A nanobody against a nucleotidyltransferase domain

The target is a polymerase beta nucleotidyltransferase domain-containing protein from unclassified Ignavibacteria. Its site combines a helical surface with neighbouring strands and loops, and presents aromatic, aliphatic and polar side chains. All structures and outcomes here are computed rather than measured, with each verdict resting on the score of a predicted interface.

The target sequence, possibly one domain of the protein, is: MDKRKISLIKDTVSGVLDRSKVELNRIVLFGSYAKNEQKEDSDIDLIIVSKNFRNDTYFKRIDKVLNLNSTLVKTLKKPFDVLLYSDIEWNDSATMMIREAKKNGKTLYCN

The starting nanobody is: QVQLVESGGGLVQAGGSLRLSCAASGFTFNSYVMAWFRRAPGKEREFVAAIHWSPGHTFYTDSVKGRFTISRDHAKNTVSLQMNSLRPEDTAVYYCATMDLLVLKTYWGQGTRVTVSA

A model of the two together, with the target as the first chain:
Amino acid sequence: MDKRKISLIKDTVSGVLDRSKVELNRIVLFGSYAKNEQKEDSDIDLIIVSKNFRNDTYFKRIDKVLNLNSTLVKTLKKPFDVLLYSDIEWNDSATMMIREAKKNGKTLYCN
Amino acid sequence: QVQLVESGGGLVQAGGSLRLSCAASGFTFNSYVMAWFRRAPGKEREFVAAIHWSPGHTFYTDSVKGRFTISRDHAKNTVSLQMNSLRPEDTAVYYCATMDLLVLKTYWGQGTRVTVSA
Repeated sequence: MDKRKISLIKDTVSGVLDRSKVELNRIVLFGSYAKNEQKEDSDIDLIIVSKNFRNDTYFKRIDKVLNLNSTLVKTLKKPFDVLLYSDIEWNDSATMMIREAKKNGKTLYCN
Repeated sequence: QVQLVESGGGLVQAGGSLRLSCAASGFTFNSYVMAWFRRAPGKEREFVAAIHWSPGHTFYTDSVKGRFTISRDHAKNTVSLQMNSLRPEDTAVYYCATMDLLVLKTYWGQGTRVTVSA
């Protein structure tokens, strides 16, 4: 993934979360794009971490950042798969996906 | 037109199992989150489980972790909820839901009733 695409992802995510009053703590690229194994039709797989997701059900998290997926797709002209985790879930490696992303993923942003 | 049709509800004794199914039609699934919600009598709908259609990442509410499993079948366009070790407090109408993340709209099924007797 080239440097311009990474910068555009970071700016897009930051902008949506800022308008939604959701603190952006981390962006992690994972999956085929992180391993440089992507095909033309591959999804760009992102994990977004925020302290503001701590006490939310997953659907509540989606509601908080409702425009995120659509804005990414429109801006990058690529399909996205976006996972939303709290900082507690990320730090505690609470799921198998988080553990895999820590092993094979690429951090695009961390505050 | 998006359509979601639940099935598999019924009466079961505590400790038993049920498998709910949700047949989905009328859209492509690439940018969808599929979910199960439930509504007990006199309560609001509450989130139970979600799965991203692709690549299949799952999320659960704490009270069902280890007992319930959400899954999807791409060939049949279905999402399922395997419910094990059922408790009377799991008694509710269970709703299949999907959120289309590109048009920012949620679609709901009609619900299927699950009753867990003591």

Residues are numbered sequentially along each chain, without an antibody numbering scheme. The binder's second recognition loop, CDR2, lies against target Tyr58 and the strand residues Asp81, Leu83 and Tyr85. Its third loop, CDR3, covers the target's helical surface from Phe59 to Val73, while CDR1 and the framework gather around target Phe59. This nanobody is the first working design, and each round is compared with the best design found up to that point.

The first round puts isoleucine in place of binder His57, and the result is far inferior by the score. In CDR2, the histidine rests against target Phe30, Leu83 and Met97, but the variant cannot be placed reliably. Hydrophobic neighbours evidently do not welcome every hydrophobic side chain, and the branched shape of isoleucine may fit poorly.

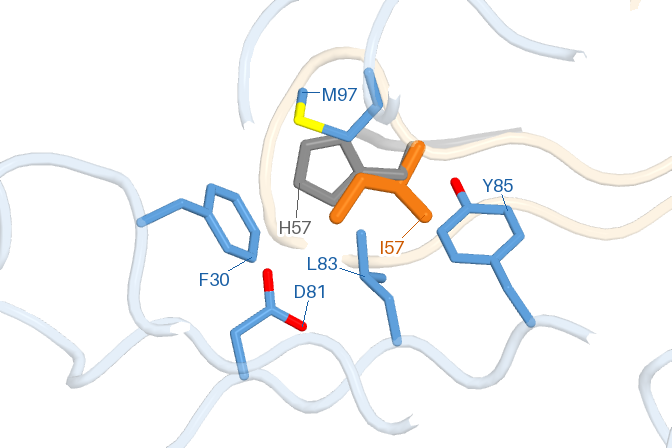
Isoleucine (orange) in place of binder His57 (gray), laid onto the earlier pose, with target residues including Phe30, Leu83 and Met97 in blue. Here and below, any dashes link polar atoms that lie close in one sampled model; the text follows the consensus of the predictions, so the two can differ.

Proline in place of binder Met99 is inferior by the score. This CDR3 methionine lies against target Phe59 and Ile62, whereas the proline variant has no dependable pose. Proline has less reach and restricts the backbone, either of which could disturb the fit against the helix.

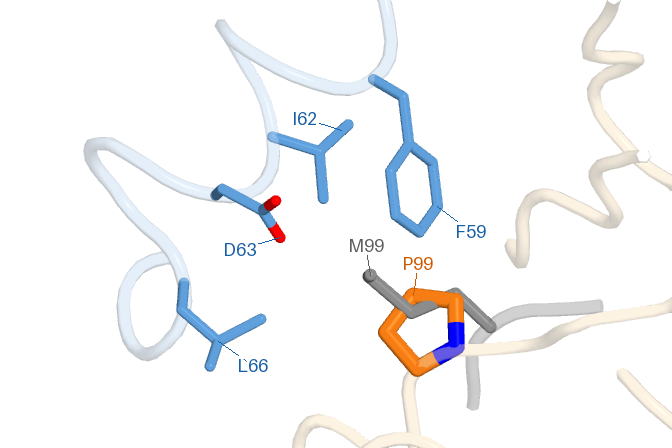
Proline in place of binder Met99, near target Phe59, Ile62 and Leu66.

The next round combines arginine in place of binder His52 with asparagine in place of His57, and is far inferior by the score. His52 hydrogen-bonds to target Tyr58 and Asp81 and, like His57, touches target Leu83. With both CDR2 rings replaced, the model settles on no clear arrangement, and this round alone cannot divide the blame.

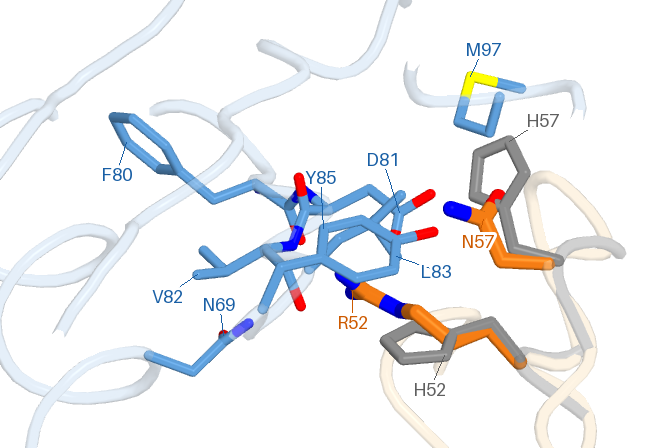
Arginine and asparagine in place of binder His52 and His57, overlaid on the earlier pose beside target Asp81, Leu83 and Met97.

Taken alone, arginine in place of binder His52 is also far inferior by the score. The pose is again uncertain, so this edit suffices for a large loss. Although arginine could in principle pair with target Asp81, it probably cannot reproduce the way a compact histidine bonds to that residue while nestling against target Tyr58 and Leu83.

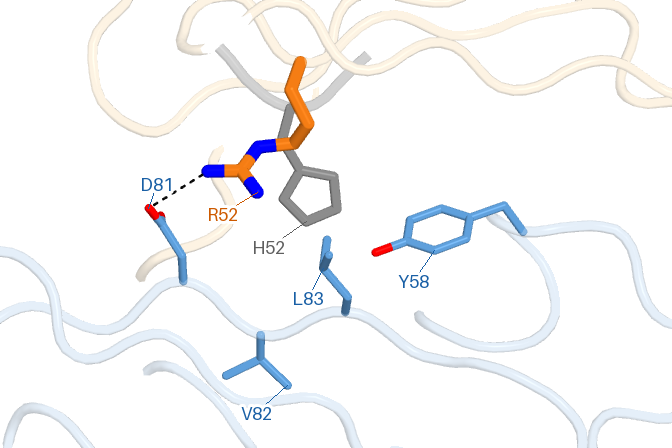
Arginine in place of binder His52, with target Tyr58, Asp81 and Leu83.

With methionine in place of the binder's Phe59, the design is far inferior by the score. The CDR2 phenylalanine sits among target Tyr58, Leu83 and Tyr85, and no trustworthy complex emerges without it. Since methionine is also hydrophobic, the loss suggests that the tyrosines favor a broad, flat partner.

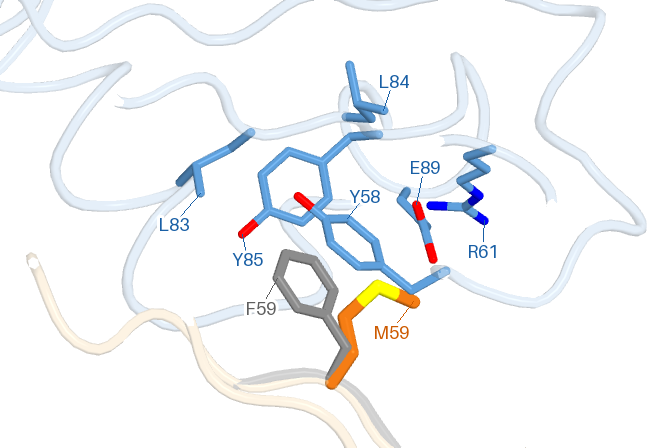
Methionine in place of binder Phe59, overlaid on the earlier pose among target Tyr58, Leu83 and Tyr85.

Serine in place of binder Leu104 leaves the score about level. The CDR3 leucine touches target Leu66 and Asn67; serine stays against Leu66 and hydrogen-bonds to its backbone, while binder Val33 loses contact with target Phe59. The new bond may offset the lost packing, but the edit is not kept.

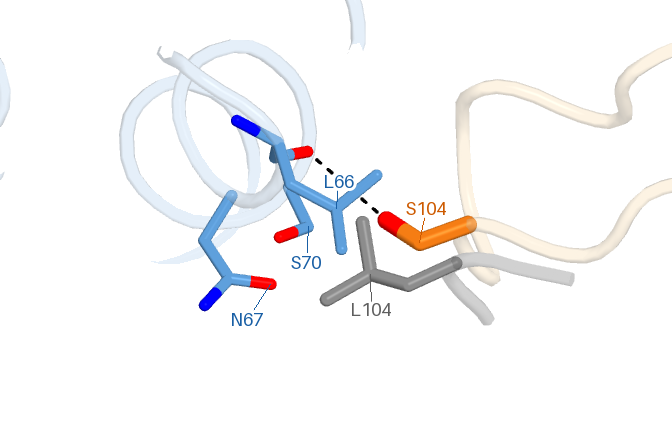
Serine in place of binder Leu104, beside target Leu66, Asn67 and Ser70.

Phenylalanine in place of binder Leu101, together with arginine in place of Leu104, is far inferior by the score. Leu101 ordinarily meets target Ile62 and Asn69, and Leu104 meets target Leu66 and Asn67. The variant's placement is unreliable. Larger side chains may crowd CDR3 against the helical surface, though neither edit is tested separately.

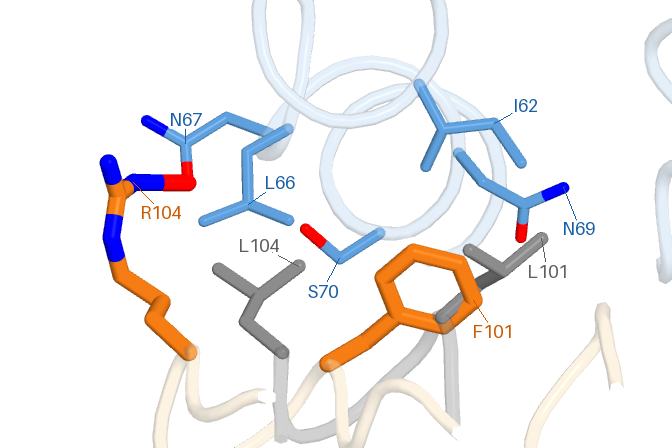
Phenylalanine and arginine in place of binder Leu101 and Leu104, with target Ile62, Leu66, Asn67 and Asn69.

Putting proline in place of binder Ser54 gives a design far inferior by the score. The serine only grazes target Asp81, yet replacing it leaves the complex poorly defined. So light a contact hardly explains the loss; proline may instead force an unsuitable bend on CDR2.

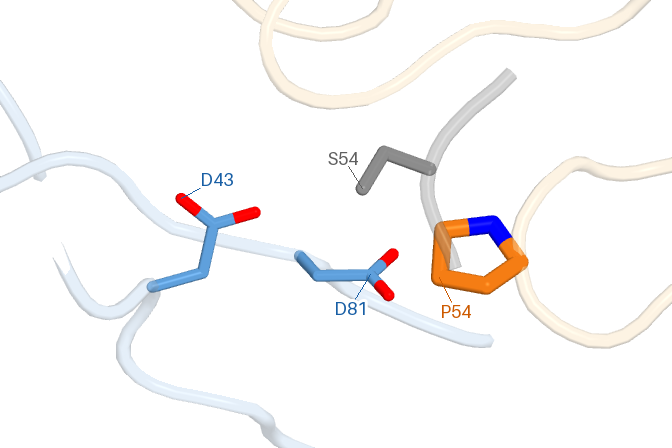
Proline in place of binder Ser54, near target Asp43 and Asp81.

Another round pairs isoleucine in place of binder Leu101 with phenylalanine in place of Leu104. By the score it is far inferior. The leucines' contacts along the target's helical surface give way to an uncertain pose. Both replacements are hydrophobic, which points to shape as the difficulty without showing which position is responsible.

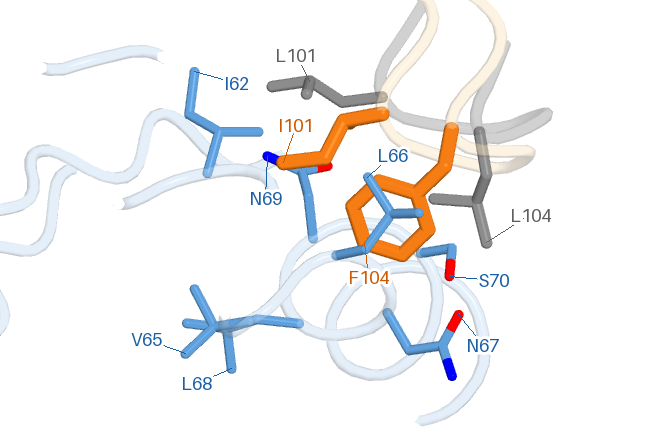
Isoleucine and phenylalanine in place of binder Leu101 and Leu104, overlaid on the earlier pose near target Ile62, Leu66 and Asn69.

Glycine in place of binder Leu104 is roughly equivalent by the score. Glycine makes no lasting contact with the target, so the leucine's packing against target Leu66 and Asn67 appears to contribute little. The starting nanobody remains the working design.

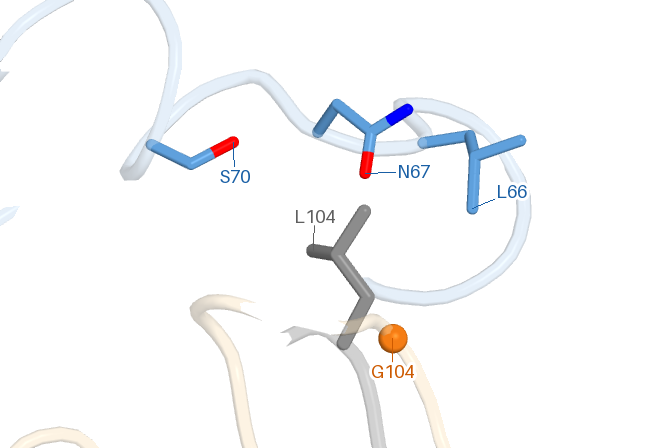
Glycine in place of binder Leu104, with target Leu66, Asn67 and Ser70.

Arginine in place of binder Pro55 is far superior by the score. The proline simply leans on target Asp81. Arginine preserves that contact and adds a salt bridge to target Asp45, while binder Ser54 gains a hydrogen bond to target Asp43. A long, positively charged side chain plausibly suits this cluster of acids, and removing proline may also let CDR2 adjust. The variant becomes the working design.

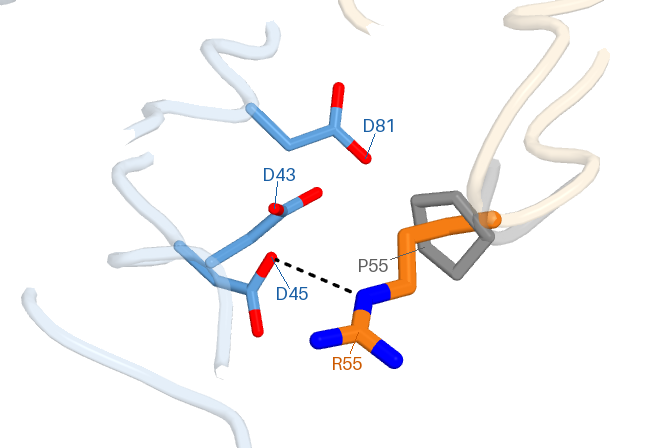
Arginine in place of binder Pro55, with target Asp43, Asp45 and Asp81.

On this background, histidine in place of binder Met99 is far inferior by the score. Methionine here touches target Phe59 and Leu66, whereas histidine retains only Leu66. A shorter, more polar side chain seems a poor match for this hydrophobic patch.

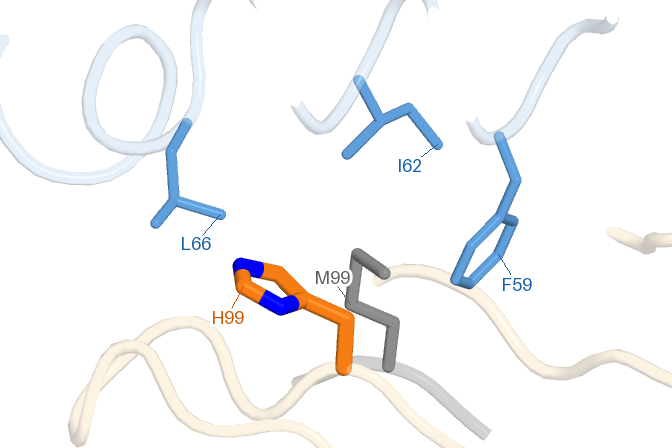
Histidine in place of binder Met99, near target Phe59, Ile62 and Leu66.

Serine in place of binder Phe29, combined with proline in place of His57, is superior by the score. Position 29, in CDR1, has no persistent target contact before or after, and proline meets target Leu83 and Met97 as histidine does. Binder Arg55 gains packing against target Asp45, while binder Phe59 and Leu102 lose contact with target Leu83 and Ser70, respectively. Proline might steady CDR2, but the contacts offer no clear explanation and neither edit can take sole credit. Both pass into the working design.

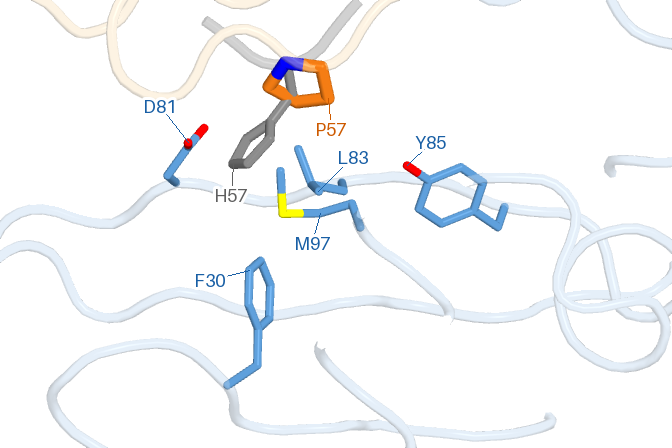
Proline in place of binder His57, with target Phe30, Leu83 and Met97.

Histidine in place of binder Met99, tried again in the updated design, is inferior by the score. This time methionine touches target Phe59 and Ile62, and histidine keeps only Phe59, although binder Val33 picks up target Tyr58. In both backgrounds histidine covers less of the hydrophobic patch, a likely reason for its lower standing.

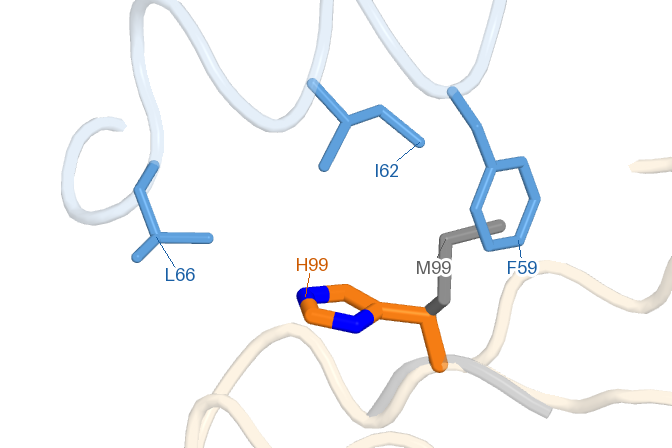
Histidine in place of binder Met99, beside target Phe59, Ile62 and Leu66.

Tyrosine in place of binder Ser54 proves far inferior by the score. The serine, modelled in this comparison with a hydrogen bond to target Asp81, gives way to a variant with no convincing pose. Tyrosine retains a hydroxyl but carries it on a large ring. Together with the proline result, this suggests a need for a small, polar residue that leaves the backbone free.

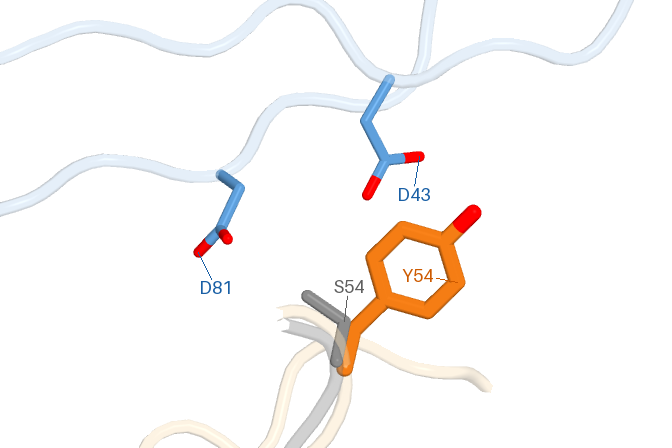
Tyrosine in place of binder Ser54, near target Asp43 and Asp81.

With isoleucine in place of binder Leu104, the design is superior by the score. In the working design leucine reaches only target Asn67, while isoleucine touches Leu66 as well. Branching nearer the backbone may supply useful packing that leucine does not, which would fit the small effect of exchanging leucine for serine or glycine earlier. The edit is carried forward.

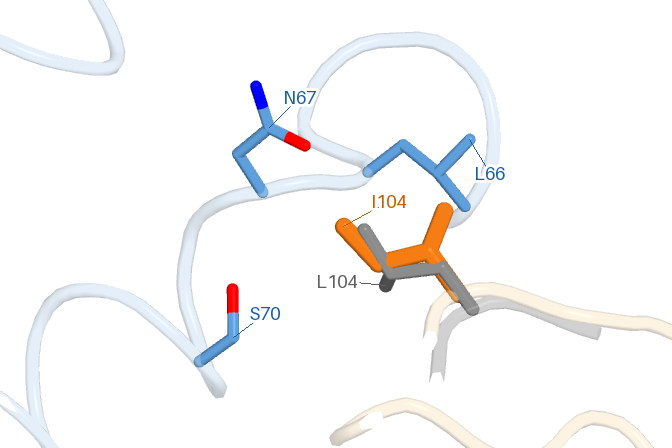
Isoleucine in place of binder Leu104, with target Leu66, Asn67 and Ser70.

Serine in place of binder His52 is far inferior by the score. The histidine's hydrogen bonds to target Tyr58 and Asp81 and its packing against Tyr58 and Leu83 dwindle to a faint touch on Asp81. Binder Ser54 also loses its bond to target Asp43, and new contacts from binder Val33 and Ala35 to target Phe59 do not compensate. Since both a longer and a shorter residue fare badly, histidine's particular geometry probably matters.

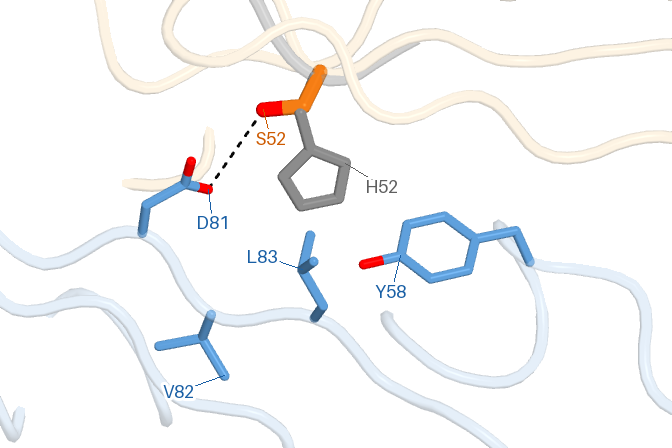
Serine in place of binder His52, with target Tyr58, Asp81 and Leu83.

The best design overall carries serine in place of Phe29, arginine in place of Pro55, proline in place of His57 and isoleucine in place of Leu104. It is far superior to the start by the score, and its interface is predicted with confidence.

Its sequence is: QVQLVESGGGLVQAGGSLRLSCAASGFTSNSYVMAWFRRAPGKEREFVAAIHWSRGPTFYTDSVKGRFTISRDHAKNTVSLQMNSLRPEDTAVYYCATMDLLVIKTYWGQGTRVTVSA

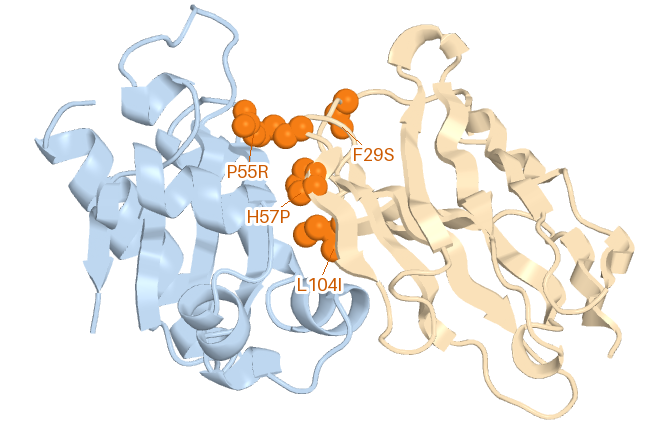
The whole final complex, with the target pale blue, the binder pale orange and the side chains that differ from the start as orange spheres.

For this target, the predictions favor a CDR2 that joins polar contacts to close packing. Facing the target's Asp43, Asp45 and Asp81, they favor histidine at binder position 52, a small hydrogen-bonding serine at 54 and a positively charged arginine at 55. An aromatic ring at binder position 59 suits target Tyr58 and Tyr85. Against target Leu83 and Met97, binder position 57 accepts histidine or proline, the latter tested only alongside Ser29.

On the target's helical surface, the predictions favor hydrophobic CDR3 side chains of suitable shape: methionine at 99, leucine at 101, which is changed only in pairs, and isoleucine at the more tolerant 104. Binder Val33, Phe37, Phe47 and Leu102 complete the modelled interface but are untested. The edits to avoid, for predicted binding, are arginine or serine at 52, proline or tyrosine at 54, isoleucine at 57, methionine at 59, proline or histidine at 99, and a change at 101 combined with a bulky residue at 104.